# Mutations in a minibinder against a TnsD family protein

The target was a TnsD family Tn7-like transposition protein from Vibrionaceae.

Target sequence: MFNDHGYSEIIKEVKAKEKVCAVAPKSYFKAGAKSCEEMRERWKLLISTMPIKTARSFSGGGALYAWLYRNDRDWLLAFNRVNHSQLVVRKKKVDWRARDRVLTKHLLSVIERLDSVIEGPRRSKNFLLKQLEDYGTVSKKLNLLPLLSCTLNRYQESIFEFQARRLVITVIKTKQTSEGMSRWQLMRSASLSKERILPIVDSLLDWAVSRSKLK

Starting binder sequence: MTEEEIEKLFKEYLKEFPGVNPEPMKEFMDALKEIMKKIPETSKKRIAKYFKLLVIHEYESRK

Predicted starting complex, target first:
């Protein structure tokens, strides 16, 4: 339910800039690959869209490669040898549009989880990218990933949002006293004392100061 | 979020959390109105959510 709304808004924003048709990808997951045949088919699919080196770094690709190397080694090496020499060496086989959609849906689910938690480091653009596998390639290819780029820009945690979140944590943890707390004491407790407080956070900080005193 | 939605939210908070000082809530809502055209909708929602958490915490602490 949440992902349908957020994903639709990302599609609309990108279409407004590029005049591109929306695509609604299907996904379903089945855990527990049990047979060499299933694992072989997953590997064939993966390297049909990307080079073997890239496939080993892709989400789950390294684990898949390691499993096949341990359990079906001869097939894996023979298959890769044939595809390296004939088809997979071509570096232009990545379907960036499909990858953009998959990464974007994954990022939206990560954001939903992060938004349900008040603690944690700033959810900057770089922090969000690091939650996705293949960070090195994805971070360099953002110009090929318009949905992902739009999602990062829309949902990254700005400095004032992070300031507000740290302030909330501090207020929840700090008991009211008859003396109250000064603005500076509250900022120090929230690890804000070395930062320029942005205007919207001033209002929250003023409220936090006023409530710190028992009445 | 529009100015009308902000006003509705303020009225709902005054009803939902009786006894919480309304003046800071009004100040926050006024500050939000002033910058709402300058920040993304997701940022407005996060800030409003954080303020609601503070109001709830204040209300619960008065019990």
């Amino acid at each position: 339910m949440f992902n349908d709304h957020g994903y639709s808004e990302i599609i609309k924003e990108v279409k407004a800039k590029e005049k591109v048709c929306a695509v609604a990808p299907k996904s379903y997951f089945k855990a527990g690959a049990k047979s060499c045949e299933e694992m072989r088919e997953r590997w064939k699919l993966l390297i049909s869209t990307m080079p073997i080196k890239t496939a080993r770094s892709f989400s789950g690709g390294g684990a898949l490669y390691a499993w096949l190397y341990r359990n079906d080694r001869d097939w894996l090496l023979a298959f890769n040898r044939v595809n390296h020499s004939q088809l997979v060496v071509r570096k232009k086989k990545v379907d960036w549009r499909a990858r953009d959609r998959v990464l974007t849906k994954h990022l939206l689910s990560v954001i939903e989880r992060l938004d349900s938690v008040i603690e944690g480091p700033r959810r900057s653009k770089n922090f969000l990218l690091k939650q996705l596998e293949d960070y090195g390639t994805v971070s360099k290819k953002l110009n090929l990933l318009p949905l992902l780029s739009c999602t990062l820009n829309r949902y990254q945690e700005s400095i004032f949002e992070f300031q507000a979140r740290r302030l909330v944590i501090t207020v929840i943890k700090t008991k009211q006293t008859s003396e109250g707390m000064s603005r500076w004491q509250l900022m120090r407790s929230a690890s804000l004392s070395k930062e320029r407080i942005l205007p919207i956070v001033d209002s929250l900080l003023d409220w936090a100061v006023s409530r710190s005193k028992l009445k | 979020m529009t100015e009308e939605e902000i006003e509705k939210l303020f009225k709902e908070y005054l009803k939902e959390f009786p006894g919480v000082n309304p003046e800071p809530m009004k100040e926050f809502m006024d500050a939000l109105k002033e910058i709402m055209k300058k920040i993304p909708e997701t940022s407005k929602k996060r800030i409003a959510k954080y303020f609601k958490l503070l109001v709830i915490h204040e209300y619960e602490s008065r019990k």

Every structure and every effect on binding described here was predicted computationally, not measured.

1. Given E60D, the variant was expected to bind less well than its parent, the starting design. Neither side chain at this helix 3 position made lasting contact with the target. The binder shifted, separating its P24 and F28 from target W207 and L204, but the local contacts did not explain why.

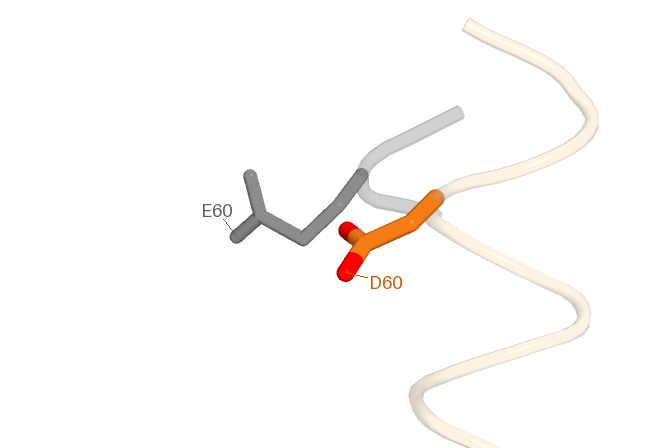
E60D, with the old binder superposed on the new pose, the old side chain gray and the new one orange; target residues, blue in other close-ups, are too distant to appear. In every panel, a dashed line is a polar contact in that particular model; the text counts only contacts that most of the models share.

2. Predicted engagement of the target waned with R46Y. In helix 3, the arginine had formed salt bridges with target D115 and E161 and hydrogen bonds to the backbone of Y155 and Q156. Tyrosine kept the Y155 bond and lay against Y155 and E161, but a neutral ring probably could not replace a positive charge in this acidic patch.

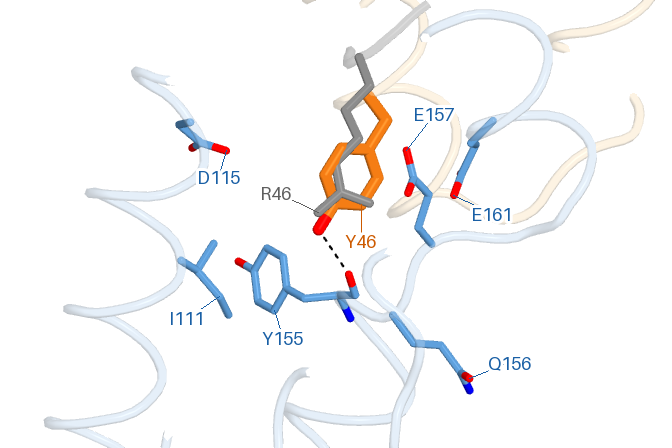
R46Y with target D115, Y155, Q156 and E161.

3. With S43A installed, the design was modelled as an inferior binder. The serine, in the loop before helix 3, had hydrogen-bonded to target E161 through both side chain and backbone. Alanine still touched target F160 and E161 but made neither bond, suggesting that the hydroxyl helped position the loop.

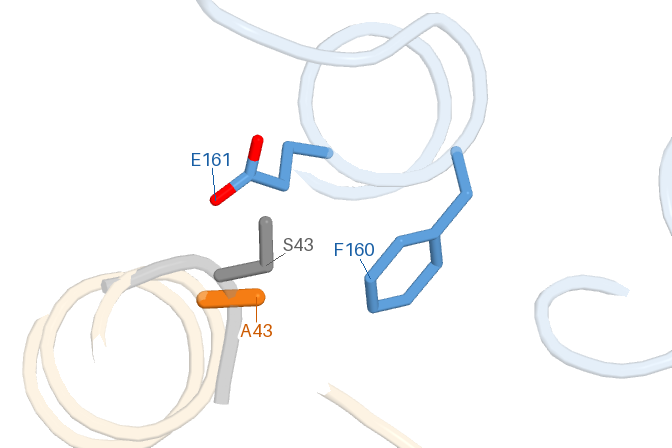
S43A beside target F160 and E161.

4. The computed effect of R46W/H57I on binding was strongly negative. These helix 3 mutations removed the arginine that paired with target D115 and E161 and the histidine that rested on target I172. The variant could not be placed reliably on the target, so its new contacts were unknown, as was each mutation's share of the loss.

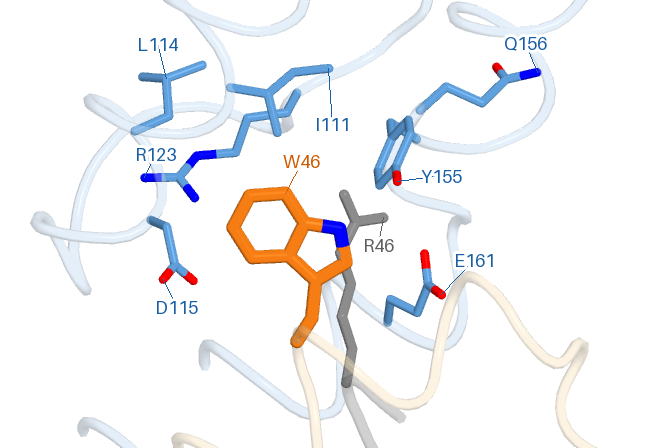
R46W with target D115, R123, Y155 and E161.

5. The predicted verdict on E58D was steady binding, and the parent was retained. Like glutamate, aspartate at this helix 3 position met target W207 and formed a salt bridge with R211. The shorter side chain apparently sufficed to preserve the charge pair.

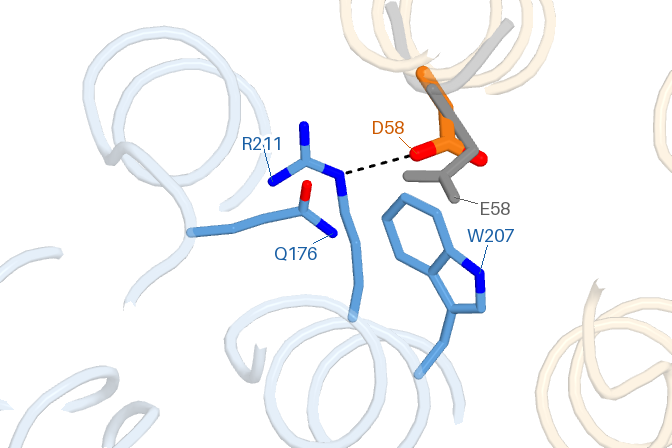
E58D near target Q176, W207 and R211.

6. Given H57I alone, binding was expected to fall short of the parent's. Isoleucine kept the contact with target I172 and added V171, so packing did not explain the decline. The loss was smaller than in variant 4, implying that R46W had contributed there.

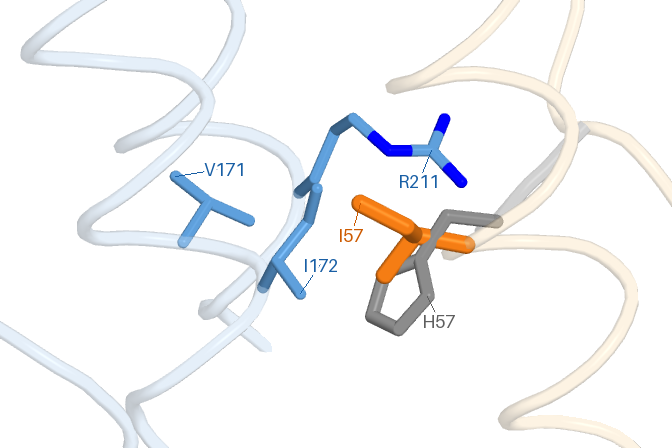
H57I with target V171, I172 and R211.

7. Modelled engagement by the E58L variant weakened. Leucine remained against target W207 but could not form the salt bridge with R211. Since aspartate had been tolerated, negative charge seemed to matter more here than length.

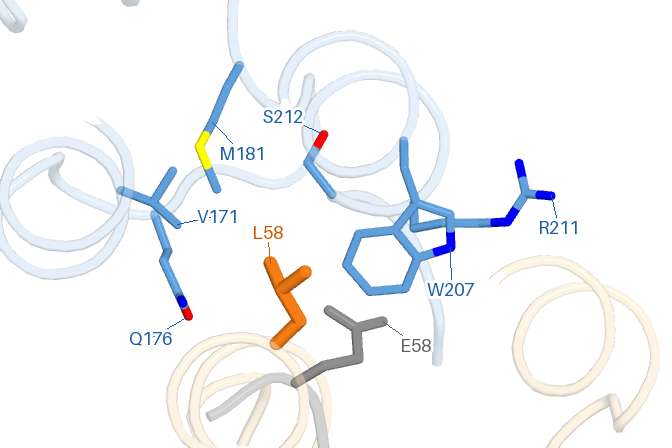
E58L among target V171, Q176, W207 and R211.

8. With A31L/I39Y installed, the design was predicted to be a superior binder and became the parent. In helix 2, A31 had only grazed target I200 and S203, whereas leucine reached S203, L204 and W207. In the following loop, Y39 kept the isoleucine's contact with target F160 and added I200. The pose also shifted, giving binder P24 a backbone hydrogen bond to target W207. The larger side chains plausibly covered this hydrophobic surface more fully, although neither was tested alone.

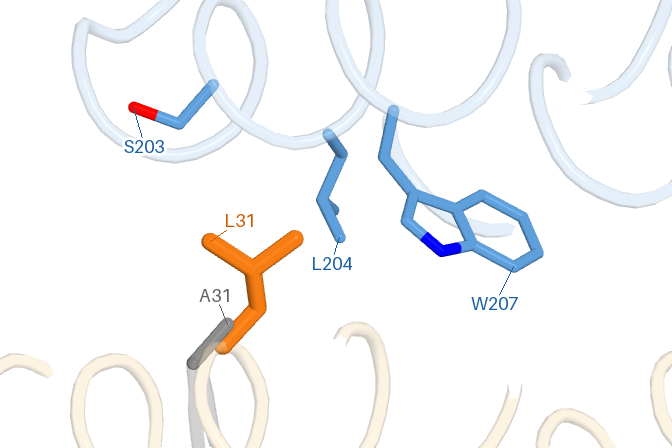
A31L with target S203, L204 and W207, the old binder superposed on the new pose.

9. The effect of H57V on predicted binding was negative. In the new parent, H57 lay against target V171 and I172 and hydrogen-bonded to the V171 backbone. Valine touched target I172 and K175 but could not supply that bond. Its loss may have contributed, although H57I had also hurt before the bond appeared, suggesting a broader preference for histidine's shape or polarity.

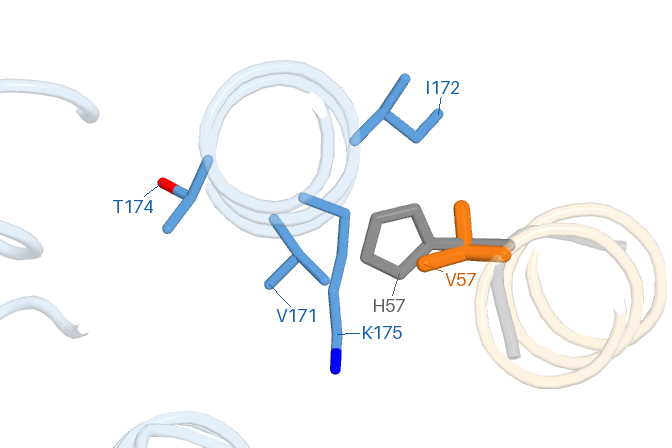
H57V beside target V171, I172, T174 and K175.

10. The computed verdict on F28L was greatly improved binding, and this variant became the parent. In helix 2, phenylalanine had contacted target L204 and W207, while leucine kept only W207. Elsewhere, binder P24, I47 and L53 gained contacts with target W207, F160 and V168, respectively, though other contacts disappeared. The smaller side chain may have let the helices settle better, but the contacts did not fully explain so large a gain.

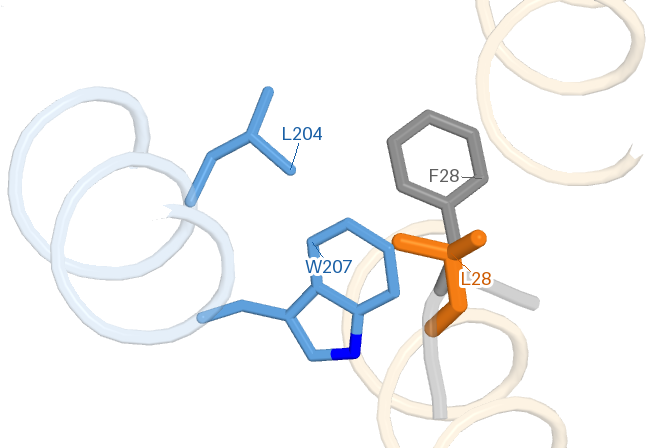
F28L with target L204 and W207.

11. Given K45Y/K49M, the variant was expected to bind about as well as the parent, and it was not carried forward. Early in helix 3, K45 had made no persistent contact, while K49 had hydrogen-bonded to the backbone of target D115. Both replacements leaned on D115, and methionine also reached target S116. The added packing may have offset the loss of that bond and of the one between binder R46 and target Q156.

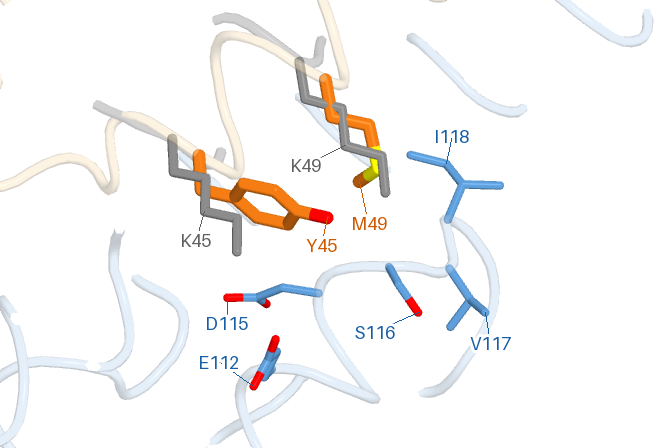
K45Y/K49M near target D115, S116, V117 and I118.

12. Predicted engagement was essentially unchanged by E60K, so the parent stayed. Neither glutamate nor lysine held on to the target. Charge reversal was therefore tolerated here, leaving the earlier cost of aspartate unexplained.

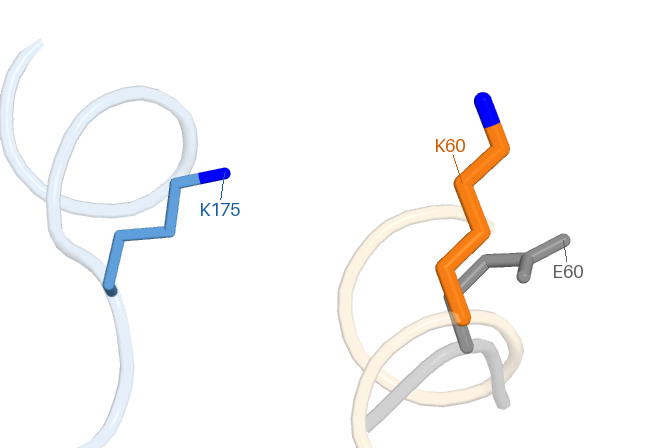
E60K with target K175.

13. With K38R/S61I installed, the design was modelled as a roughly equivalent binder and was not adopted. Neither original residue had consistently touched the target. R38 in helix 2 just brushed target P199 and I200, while I61 in helix 3 met target Q176, which also gained a hydrogen bond with binder H57. These peripheral contacts apparently added little overall.

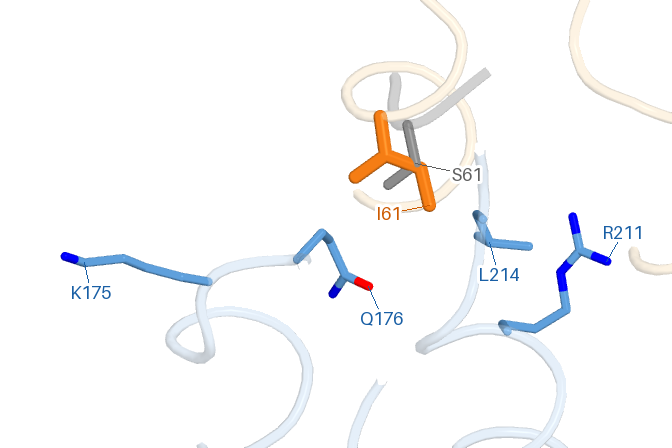
S61I near target K175, Q176, R211 and L214.

14. The modelled effect of P24G/H57L on binding was negative. In helix 2, glycine preserved the backbone hydrogen bond to target W207 but lost proline's packing against W207 and R211. L57 contacted target V171, I172 and K175 without histidine's bond to the V171 backbone. Either mutation could have been responsible, though the result agreed with the other aliphatic replacements of H57.

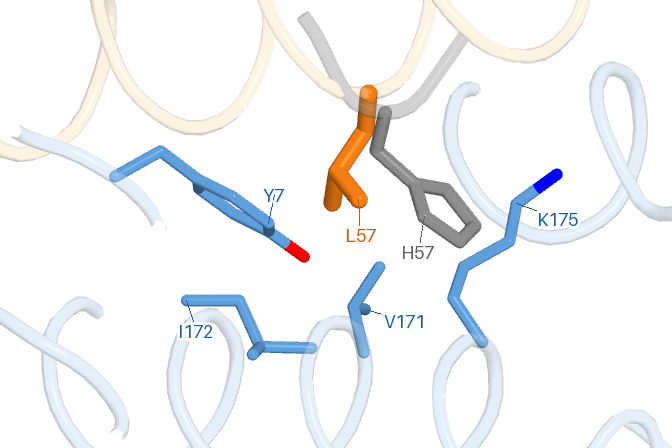
H57L with target Y7, V171, I172 and K175.

15. The predicted verdict on Y39V/E58D was poorer binding. Valine retained target F160 but lacked tyrosine's reach to I200. Aspartate kept the salt bridge with target R211, stopped packing against it, and hydrogen-bonded to Q176. Because E58D alone had been neutral, Y39V was the likelier cause, although that earlier comparison used a different parent.

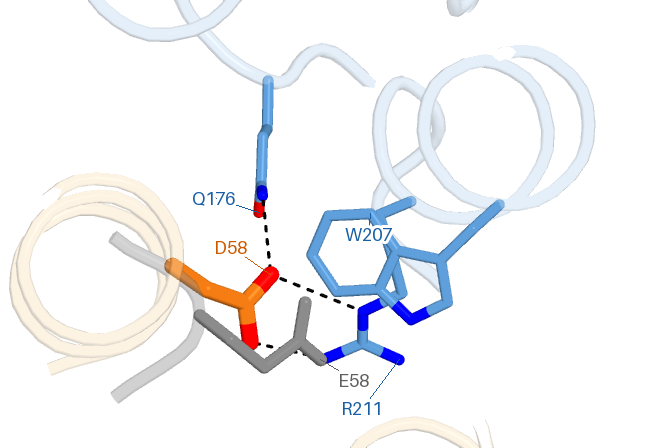
E58D beside target Q176, W207 and R211.

16. Given N21E/R46Y, the variant was expected to bind less well than the parent. The loop residue N21 had only skimmed target R211, and glutamate formed a salt bridge with it. Y46 lay against target Y155, E157 and E161, but again gave up the salt bridges with D115 and E161 and the bond to the Q156 backbone. In light of variant 2, losing the arginine probably outweighed any benefit from the new charge pair.

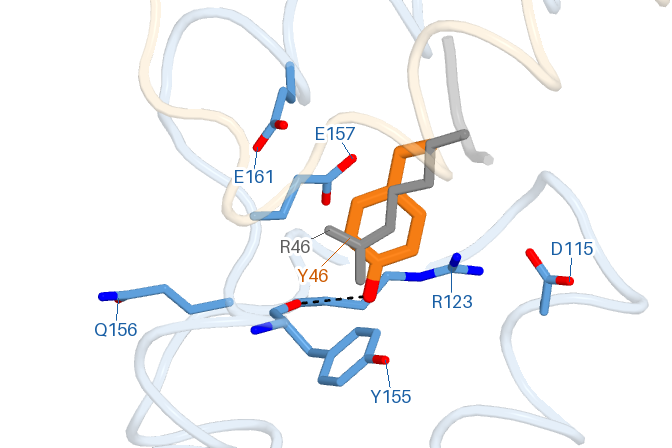
R46Y among target D115, Y155, Q156, E157 and E161.

The best design was variant 10, which carried A31L/I39Y together with F28L. It was predicted to bind far better than the starting design, with a confidently modelled interface.

Final binder sequence: MTEEEIEKLFKEYLKEFPGVNPEPMKELMDLLKEIMKKYPETSKKRIAKYFKLLVIHEYESRK

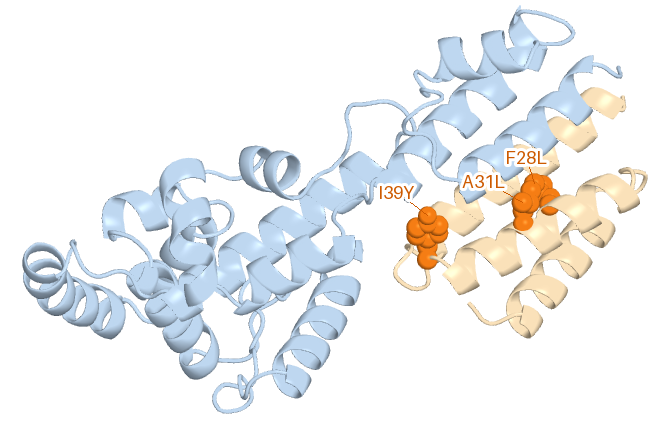
The final complex, with the target pale blue, the binder pale orange and the side chains that differ from the start as orange spheres.

The predictions favored hydrophobic side chains of well-matched size against target F160, I200, L204 and W207. On the binder, that meant leucine rather than phenylalanine at 28, and the larger L31 and Y39 as a pair, alongside P24 and I35. Binder Y50, L53 and L54 covered the neighboring surface around target V168, although they were never varied.

Among the binder's polar residues, the predictions favored arginine at 46 for target D115 and E161, serine at 43 near target E161, histidine at 57 beside target V171 and I172, and an acidic residue at 58 for target R211. They argued against replacing these with the aromatic or aliphatic residues tried, even where packing survived, and against aspartate at 60. Extra peripheral contacts from binder positions 38, 45, 49 and 61 brought no clear predicted gain.